# Mutating a nanobody against a Mesorhizobium winged helix-turn-helix regulator

The binder, a nanobody, covers a mostly helical surface on a winged helix-turn-helix transcriptional regulator from an unclassified Mesorhizobium. That surface mixes hydrophobic side chains with charged ones. All structures and outcomes here are computed predictions, and none comes from a laboratory measurement.

Target sequence: MLPCRICGRSTVVALAEEDRSEKLPSYAASAAGLLAAMGNEKRLLSLFIMAKGEIRVRDLAFRVGLSQPALSQHLVMLRKFDLVAKRRERNTTFYSCTDRALKLIQLLERWVENDMLSDLNP

Starting binder: EVQLVESGGGLVQAGGSLRLSCAASGSIEFVLLTGWYRQAPGKQRVVVASISFLDRPNYSNSVKGRFTISRDNAKNTVYLQMNSLKPEDTAVYYCWLRLLFSPPYWGQGTQVTVSS

Folding the sequences together gives this model.
Amino acid sequence: MLPCRICGRSTVVALAEEDRSEKLPSYAASAAGLLAAMGNEKRLLSLFIMAKGEIRVRDLAFRVGLSQPALSQHLVMLRKFDLVAKRRERNTTFYSCTDRALKLIQLLERWVENDMLSDLNP
Amino acid sequence: EVQLVESGGGLVQAGGSLRLSCAASGSIEFVLLTGWYRQAPGKQRVVVASISFLDRPNYSNSVKGRFTISRDNAKNTVYLQMNSLKPEDTAVYYCWLRLLFSPPYWGQGTQVTVSS
């Protein structure tokens, strides 16, 4: 029995399963990576702050309660998924949300709107 | 824990104006959704207005064009400007807000009475 390359399950018919596509696991892995980048309290808080406007790294670190090195590690993760944009001006680095991040925040707002309607009509 | 205190209600003649305030005991900067509902005696609660984190307002059809919701994060306060008031607007007005990932918080309410 050979384990499945994706899930570790046995492959029952090797020839009939030669067209096992890596595309489905690849899409799931990419989506999971994006959700994981957002699935941290400090990163999500940082995105919400940056959605209100461009901010200096120093000020963002203060606002979320992190050291600048710790915030920088989070910002690297957010940049990997195109959630933040960086702009440098002399000795100052600024960060802001990308369009992708704003669209994700808007999706969260719509979900909460639906929940609030349920809360008002118990 | 966030506490909400409404103010600005009272008695006003039809056609008049009132401004309701909802002061929060903590920061409202990360409030995902906040707004107002009202309840007249013997009636069900109805949503009046809301404003999202990205400052997108929504209004019920009965108040569009007459009411304006806003917020001031520096003062931790949500406002409802009510113009062209009608007797049908008579109700207890409650503010509410929902922080990121927490259940909603509710105010105690403020009475608005619009006389003919």
């Amino acid at each position: 029995m050979l384990p499945c390359r994706i899930c570790g399950r046995s492959t029952v018919v090797a020839l009939a399963e030669e067209d096992r596509s890596e595309k489905l696991p690849s899409y799931a892995a990419s989506a999971a990576g994006l959700l994981a980048a957002m699935g941290n309290e400090k990163r999500l808080l940082s995105l919400f702050i940056m959605a209100k406007g461009e901010i200096r790294v120093r000020d963002l670190a203060f606002r979320v309660g992190l050291s600048q090195p710790a915030l920088s590690q989070h910002l690297v993760m957010l940049r990997k998924f195109d959630l933040v944009a960086k702009r440098r001006e002399r000795n100052t680095t600024f960060y802001s949300c990308t369009d992708r991040a704003l669209k994700l925040i808007q999706l969260l707002e719509r979900w909460v709107e639906n929940d609030m309607l349920s809360d008002l009509n118990p | 824990e966030v506490q909400l205190v409404e103010s600005g209600g009272g008695l006003v003649q039809a056609g008049g104006s009132l401004r309701l305030s909802c002061a929060a005991s903590g920061s409202i900067e990360f409030v995902l959704l906040t707004g107002w509902y009202r309840q007249a005696p013997g009636k069900q609660r109805v949503v009046v207005a809301s404003i999202s984190f990205l400052d997108r307002p929504n209004y019920s059809n009965s108040v569009k064009g007459r009411f304006t919701i806003s917020r001031d994060n520096a003062k931790n306060t949500v406002y409802l400007q009510m113009n062209s008031l009608k007797p049908e607007d008579t109700a207890v007005y409650y503010c509410w807000l929902r922080l990121l990932f927490s259940p909603p918080y509710w105010g105690q309410g403020t009475q608005v009475t619009v006389s003919s």

Numbering is sequential along each chain and follows no antibody scheme. Mutations are always in the binder, and each design is built from and compared with the incumbent, the best design so far.

## 1. Phe53→Leu/Asp55→Leu/Pro104→Lys

In CDR2, Phe53 rests against target Phe48 and Lys52, and Asp55 forms a salt bridge with that lysine. Pro104 in CDR3 touches target Met116. By the model's reckoning, the variant is a weaker binder than the starting design. It cannot be placed reliably, but losing both an aromatic ring and a charge partner beside target Lys52 is a plausible cause.

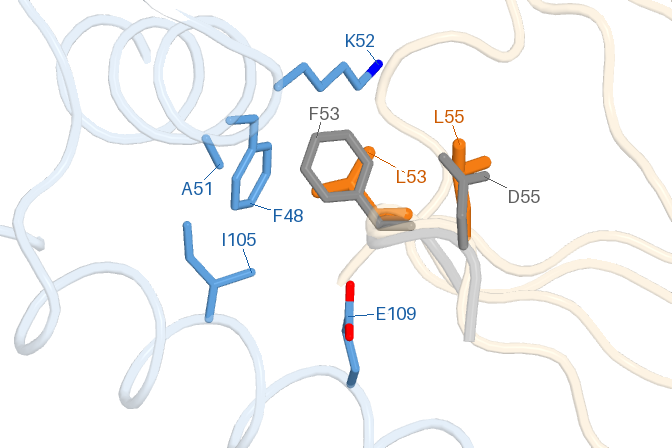
Phe53→Leu/Asp55→Leu near target Phe48, Lys52 and Glu109, with old side chains gray, new ones orange and target residues blue. Throughout, dashed lines are the polar contacts of just the one model drawn; the text goes by what most predictions agree on, which may be fewer bonds.

## 2. Phe30→Met/Leu100→Phe

Phe30 in CDR1 contacts target Leu45 and Ile49, while Leu100 in CDR3 contacts target Phe48. The mutations leave the binder about as sticky in the prediction, and the incumbent stays. Met30 keeps the same partners and Phe100 adds target Leu45, though binder Leu54 loses target Ile105. This greasy patch appears to accept different hydrophobic shapes.

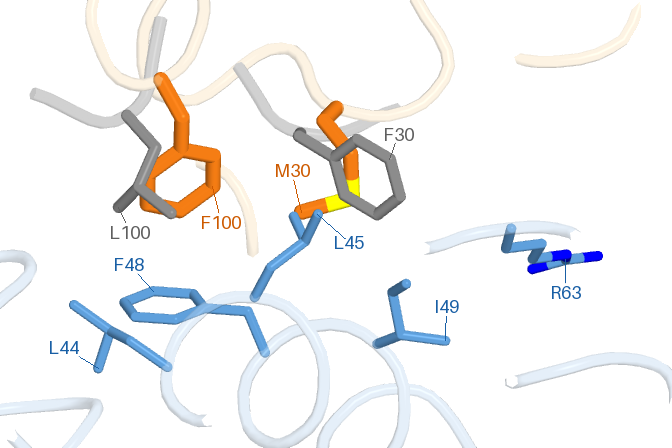
Phe30→Met/Leu100→Phe beside target Leu45, Phe48 and Ile49.

## 3. Leu54→Thr/Phe101→Met

Leu54 in CDR2 lies against target Ile105, Gln106 and Glu109, and its backbone hydrogen-bonds to the glutamate. Phe101 in CDR3 touches target Leu44. According to the structural model, the pair decreases binding. Thr54 retains only a hydrogen bond to target Glu109, Met101 shifts to target Trp111, and binder Phe53 and Leu100 also lose contacts. Threonine may be too short and polar to replace leucine's packing.

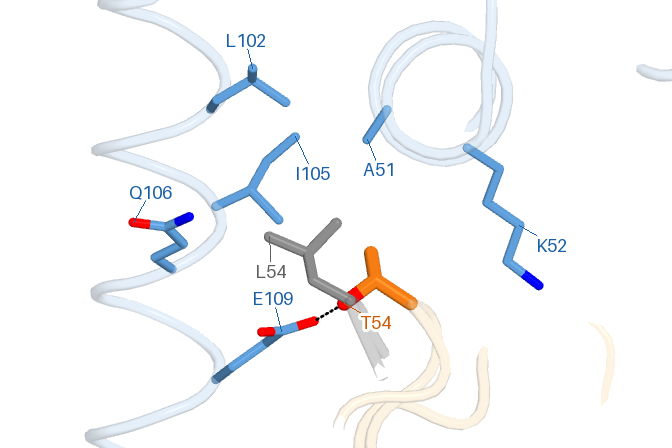
Leu54→Thr beside target Ile105, Gln106 and Glu109.

## 4. Phe53→Ser/Leu54→Asn

These neighbors together cover target Phe48, Lys52, Ile105, Gln106 and Glu109. With both replaced, binding is expected to fall far below the incumbent's. No dependable complex emerges, probably because small polar side chains remove much of the loop's hydrophobic surface.

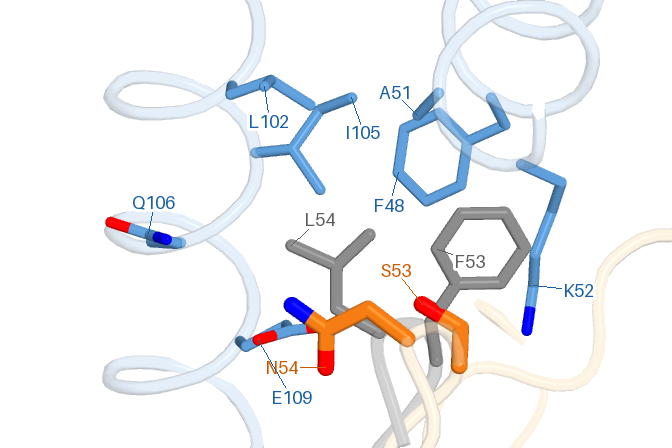
Phe53→Ser/Leu54→Asn laid onto the earlier design's pose, near target Phe48, Lys52, Ile105 and Glu109.

## 5. Phe53→Asn/Asp55→Gly/Pro104→Phe

Phe53 and Asp55 both engage target Lys52, with Phe53 also against target Phe48, and Pro104 meets target Met116. The model rates this variant a much weaker binder. Its placement is uncertain. As in design 1, the ring and the salt bridge disappear together, so their contributions cannot be separated from each other or from the proline's.

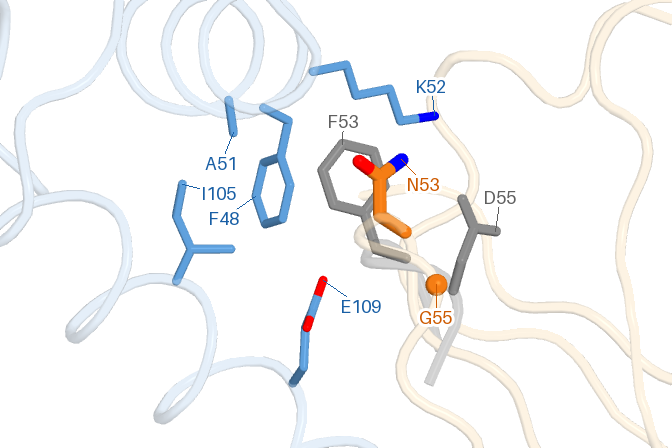
Phe53→Asn/Asp55→Gly near target Phe48, Lys52 and Glu109.

## 6. Glu29→Phe/Leu33→Ala/Arg56→Asn

Glu29 in CDR1 forms a salt bridge with target Arg63, as Arg56 in CDR2 does with target Glu113. Leu33 in CDR1 touches target Val112, Glu113 and Met116. The mutations render the binder far less sticky in the prediction. There is no trustworthy pose, but neither Ala33 nor Asn56 offers a charge to target Glu113, which may leave it poorly compensated.

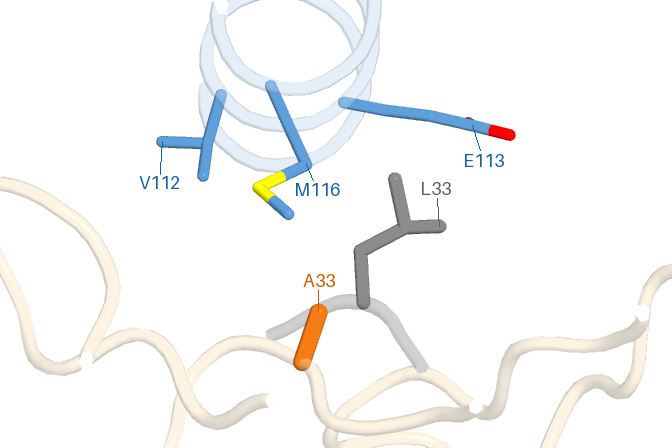
Leu33→Ala beside target Val112, Glu113 and Met116.

## 7. Leu33→Tyr/Phe101→Leu

Leu33 sits against target Val112, Glu113 and Met116, and Phe101 against target Leu44. In the structural model, this pair reduces binding. Tyr33 keeps its neighbors and hydrogen-bonds to target Glu113, while Leu101 finds no lasting partner. CDR2 gains some packing but loses its backbone hydrogen bonds to target Glu109, suggesting that the bulky tyrosine displaces it.

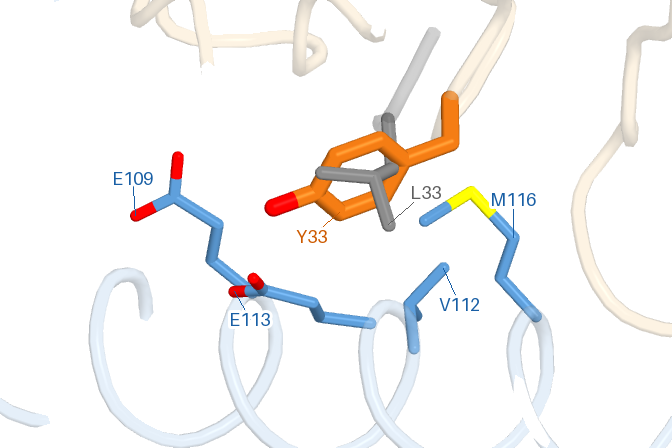
Leu33→Tyr among target Glu109, Val112, Glu113 and Met116.

## 8. Ser52→His/Leu54→Lys

Ser52 in CDR2 hydrogen-bonds to target Glu109, which Leu54 contacts along with target Ile105 and Gln106. Binding is expected to drop sharply relative to the incumbent. The model settles on no clear arrangement. Although lysine complements glutamate in charge, it may suit the nearby isoleucine poorly, and histidine may crowd the serine's site.

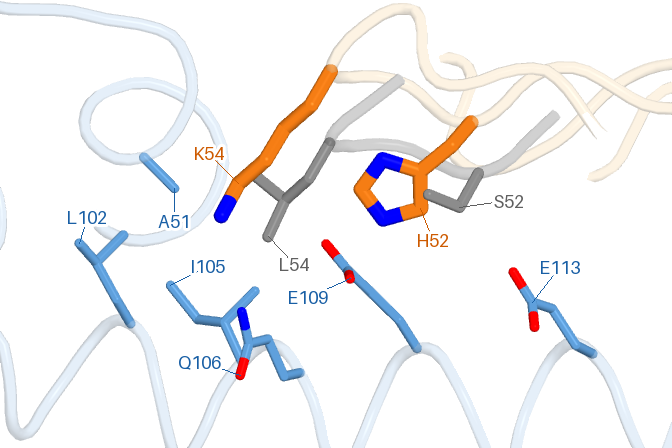
Ser52→His/Leu54→Lys near target Ile105, Gln106, Glu109 and Glu113.

## 9. Leu32→Asp/Arg56→Tyr/Asn58→Asp

Leu32 in CDR1 contacts target Phe48 and Val112. Arg56 pairs with target Glu113, which Asn58 only grazes. By the model's estimate, the variant binds far more weakly. Its position is unresolved, but adding acids and removing an arginine probably suits target Glu109 and Glu113 badly, and Asp32 would put charge against hydrophobic residues.

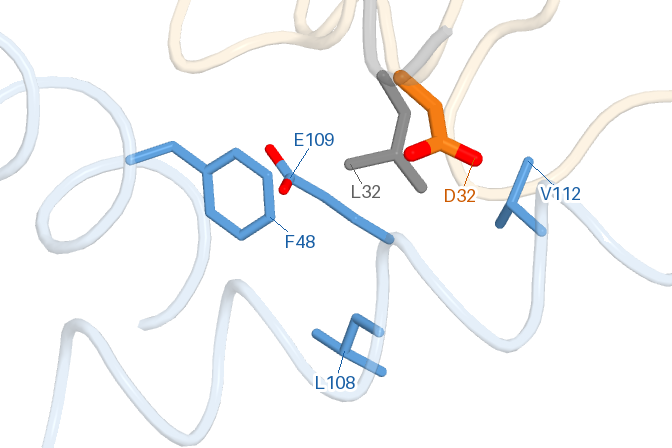
Leu32→Asp laid onto the earlier design's pose, near target Phe48, Glu109 and Val112.

## 10. Phe30→Leu/Phe53→Trp/Arg98→Leu

Phe30 touches target Leu45 and Ile49, Phe53 touches target Phe48 and Lys52, and Arg98 in CDR3 touches target Val112. These mutations make the binder much stickier in the prediction, and the design becomes the incumbent.

Trp53 preserves the phenylalanine's contacts, including backbone hydrogen bonds to target Lys52 and Glu109, and adds a hydrogen bond to the backbone of target Phe48. Leu30 moves onto that phenylalanine, while Leu98 only brushes target Val112. Binder Leu54 gains target Ala51, binder Phe101 trades target Leu44 for Leu45, and binder Glu29 loses its salt bridge. An indole, which both packs and donates a hydrogen bond, is an attractive explanation, though no mutation is isolated.

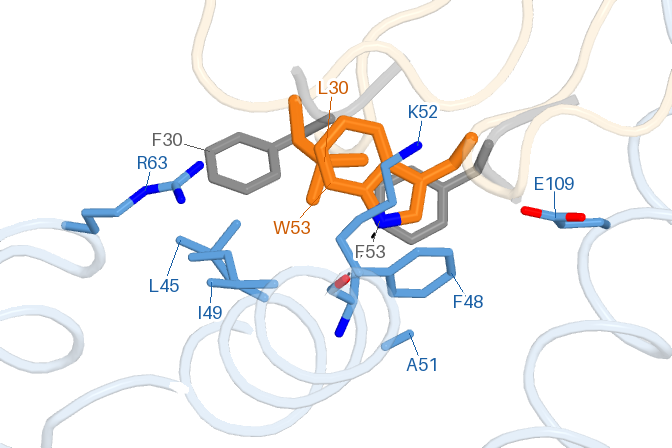
Phe30→Leu/Phe53→Trp near target Leu45, Phe48, Ile49 and Lys52.

## 11. Glu29→Arg/Trp53→Thr/Leu98→Arg

Glu29 now has no stable partner, Trp53 engages target Phe48 and Lys52, and Leu98 skims target Val112. According to the model, the combination greatly decreases binding. Arg98 gains salt bridges to target Asp115 and Asp119, while Arg29 approaches the similarly charged target Lys42. Thr53 keeps its neighbors and hydrogen-bonds to target Glu109, but loses the bond to the target Phe48 backbone. The new polar contacts apparently cannot make up for the missing ring and reduced packing nearby.

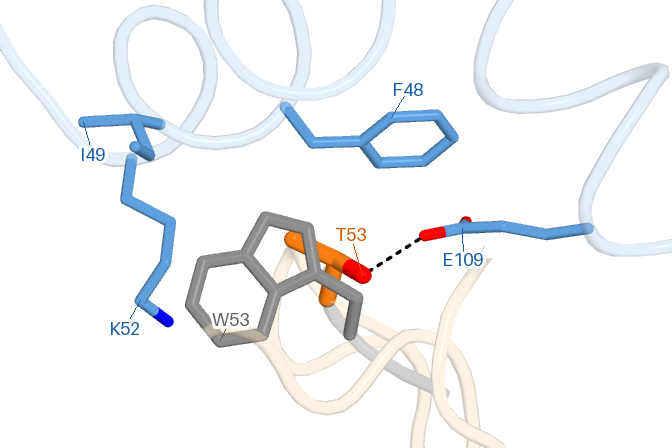
Trp53→Thr beside target Phe48, Ile49, Lys52 and Glu109.

## 12. Glu29→Arg/Ser52→Thr

Glu29 lacks a steady contact, and Ser52 touches and hydrogen-bonds to target Glu109. Binding is expected to increase with this pair, which is carried forward in the new incumbent. Thr52 keeps the serine's interactions, and binder framework Arg45 gains hydrogen bonds to the backbone of target Asp119 and Leu120. Arg29 again lies near target Lys42, so it is unlikely to explain design 11 alone. Threonine may hold the hydroxyl more firmly, but the local contacts do not clearly explain the gain.

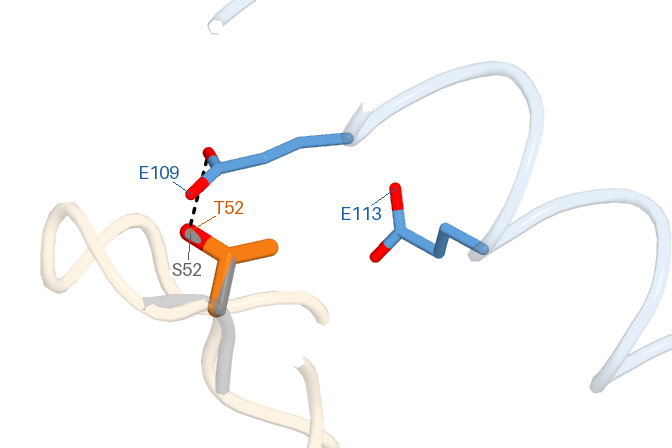
Ser52→Thr beside target Glu109 and Glu113.

## 13. Thr52→Ile/Arg56→Lys

Thr52 hydrogen-bonds to target Glu109, and Arg56 forms its salt bridge with target Glu113 close to target Arg110. The model judges the variant a far weaker binder than the incumbent. Ile52 touches both glutamates without hydrogen bonding, Lys56 makes no persistent contact, and binder Asn58 loses a hydrogen bond to target Glu113. Preserving shape or charge seems insufficient when these acids lose their donors.

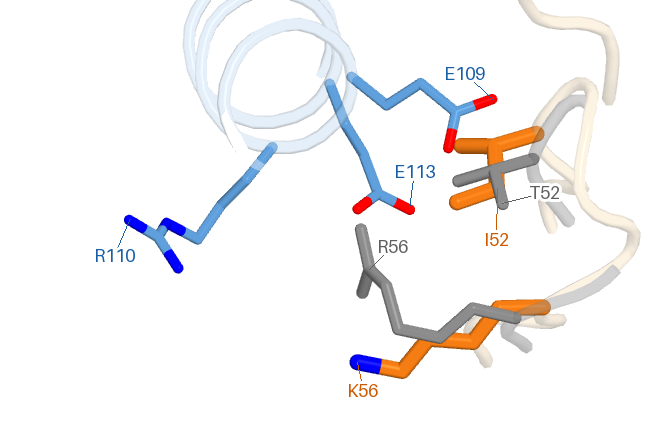
Thr52→Ile/Arg56→Lys near target Glu109, Arg110 and Glu113.

## 14. Thr52→Ser/Trp53→Tyr/Asn58→Arg

Thr52 hydrogen-bonds to target Glu109, Trp53 to the target Phe48 backbone, and Asn58 to target Glu113. Predicted stickiness falls steeply with these mutations. Ser52 and Tyr53 nevertheless reproduce the old contacts, and Arg58 forms a salt bridge with target Glu113. Repulsion between Arg58 and target Arg110 may contribute, as may binder Arg45 losing its bond to target Asp119, but the contacts leave the size of the drop unexplained.

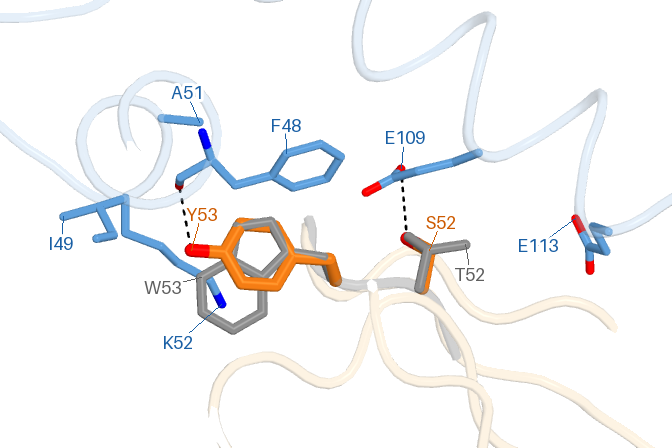
Thr52→Ser/Trp53→Tyr near target Phe48, Lys52 and Glu109.

## 15. Leu33→Tyr/Ser50→His/Trp96→Tyr

Leu33 contacts target Glu113 and Met116, Ser50 in CDR2 hydrogen-bonds to that glutamate, and Trp96 in CDR3 covers target Met116 and Leu120. The structural model indicates a large decrease in binding. Tyr33 adds target Val112 and His50 keeps the hydrogen bond, but Tyr96 and binder Arg45 both lose target Leu120. Extra bulk near target Glu113, or the smaller ring at 96, may loosen this end of the interface.

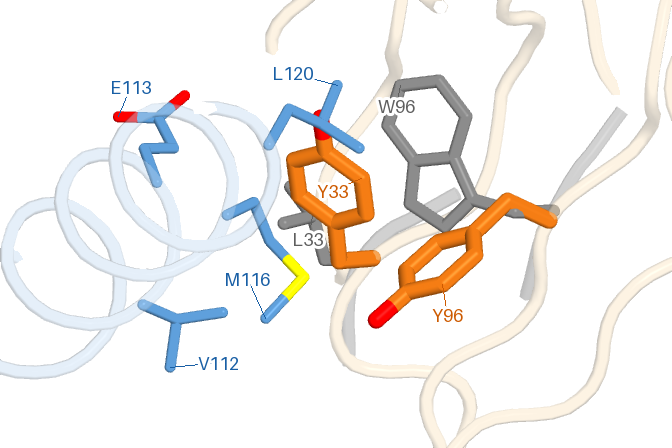
Leu33→Tyr/Trp96→Tyr near target Val112, Glu113, Met116 and Leu120.

## 16. Leu54→Ile/Arg56→Lys/Trp96→Tyr

Leu54 meets target Ala51, Ile105 and Glu109, Arg56 pairs with target Glu113, and Trp96 lies against target Met116 and Leu120. Binding is expected to be far below the incumbent's. The model finds no convincing orientation. Each mutation preserves chemical class, so side-chain shape and reach probably matter, consistent with the contacts lost by Lys56 and Tyr96 earlier.

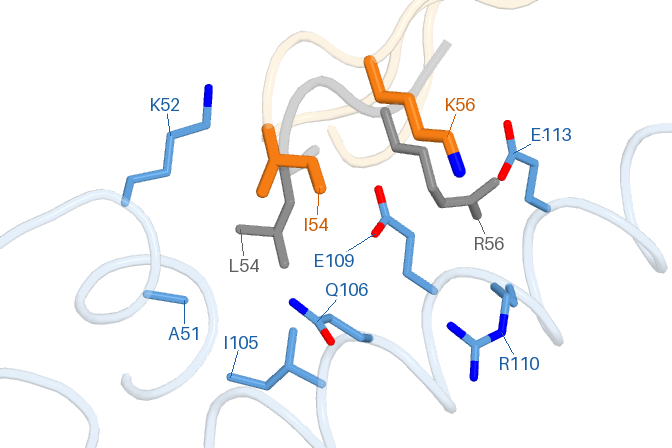
Leu54→Ile/Arg56→Lys near target Ala51, Ile105, Glu109 and Glu113.

## 17. Leu33→Ser/Pro57→Ile

Leu33 touches target Glu113 and Met116, while Pro57 in CDR2 has no consistent target contact. By the model's reckoning, the variant is a stronger binder, and it replaces the incumbent. Ser33 hydrogen-bonds to target Glu113 as binder Asn58 gives up that role. Binder Leu32 gains target Glu109, and binder Gln44 and Arg45 reach target Asn121, although some other framework contacts lapse. A compact donor may suit position 33 better than alanine, which lacks a hydroxyl, or bulky tyrosine. Ile57 stays off the target but could contribute through loop shape.

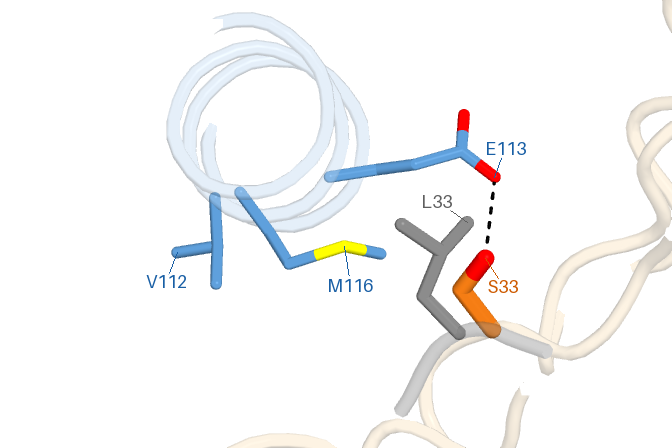
Leu33→Ser beside target Val112, Glu113 and Met116.

## 18. Leu32→Phe/Leu54→Val

Leu32 contacts target Phe48, Glu109 and Val112, and Leu54 contacts target Ala51, Ile105, Gln106 and Glu109. The pair leaves the binder much less sticky in the prediction, so the incumbent stays. No reliable complex is obtained. Phenylalanine may overfill one site while valine underfills the other.

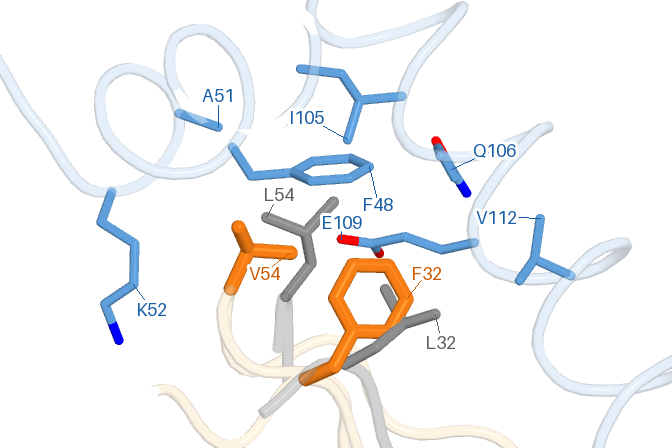
Leu32→Phe/Leu54→Val near target Phe48, Ile105, Glu109 and Val112.

## The final design

Design 17 is the overall best. It carries Glu29→Arg/Phe30→Leu/Leu33→Ser/Ser52→Thr/Phe53→Trp/Pro57→Ile/Arg98→Leu and is predicted to bind far better than the starting design, with a confidently modelled interface.

Final binder: EVQLVESGGGLVQAGGSLRLSCAASGSIRLVLSTGWYRQAPGKQRVVVASITWLDRINYSNSVKGRFTISRDNAKNTVYLQMNSLKPEDTAVYYCWLLLLFSPPYWGQGTQVTVSS

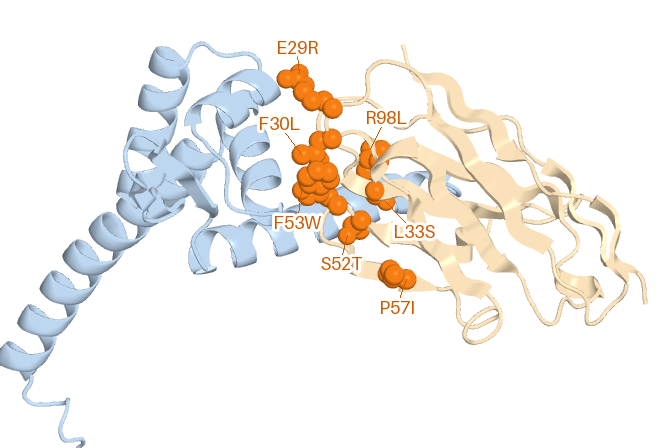
The final complex, with the target pale blue, the binder pale orange and side chains that differ from the start as orange spheres.

## What the target wants from a binder

Because every design changes several residues, preferences at single positions remain inferences. The predictions favor a CDR2 with tryptophan at 53, against target Phe48 and Lys52, and leucine at 54, against target Ala51, Ile105 and Gln106. The backbone of both residues hydrogen-bonds to target Glu109, and binder Asp55 pairs with target Lys52.

Around target Glu109 and Glu113, they favor small hydroxyl side chains at binder positions 33, 50 and 52, together with arginine at 56. Hydrophobic residues cover the rest. Binder Leu30, Leu32, Leu100 and Phe101 occupy the patch around target Leu44, Leu45 and Phe48, with some latitude at 30 and 100. Binder Trp96, Leu98 and framework residues including Tyr37 and Trp106 cover target Met116, Leu117 and Leu120.

The predictions disfavor small side chains at 53, bulky rings at 33 and 52, and added acids near the target's glutamates. Every design that replaces binder Leu32, Leu54, Arg56 or Trp96 is predicted to bind more weakly, even when the replacement is chemically similar.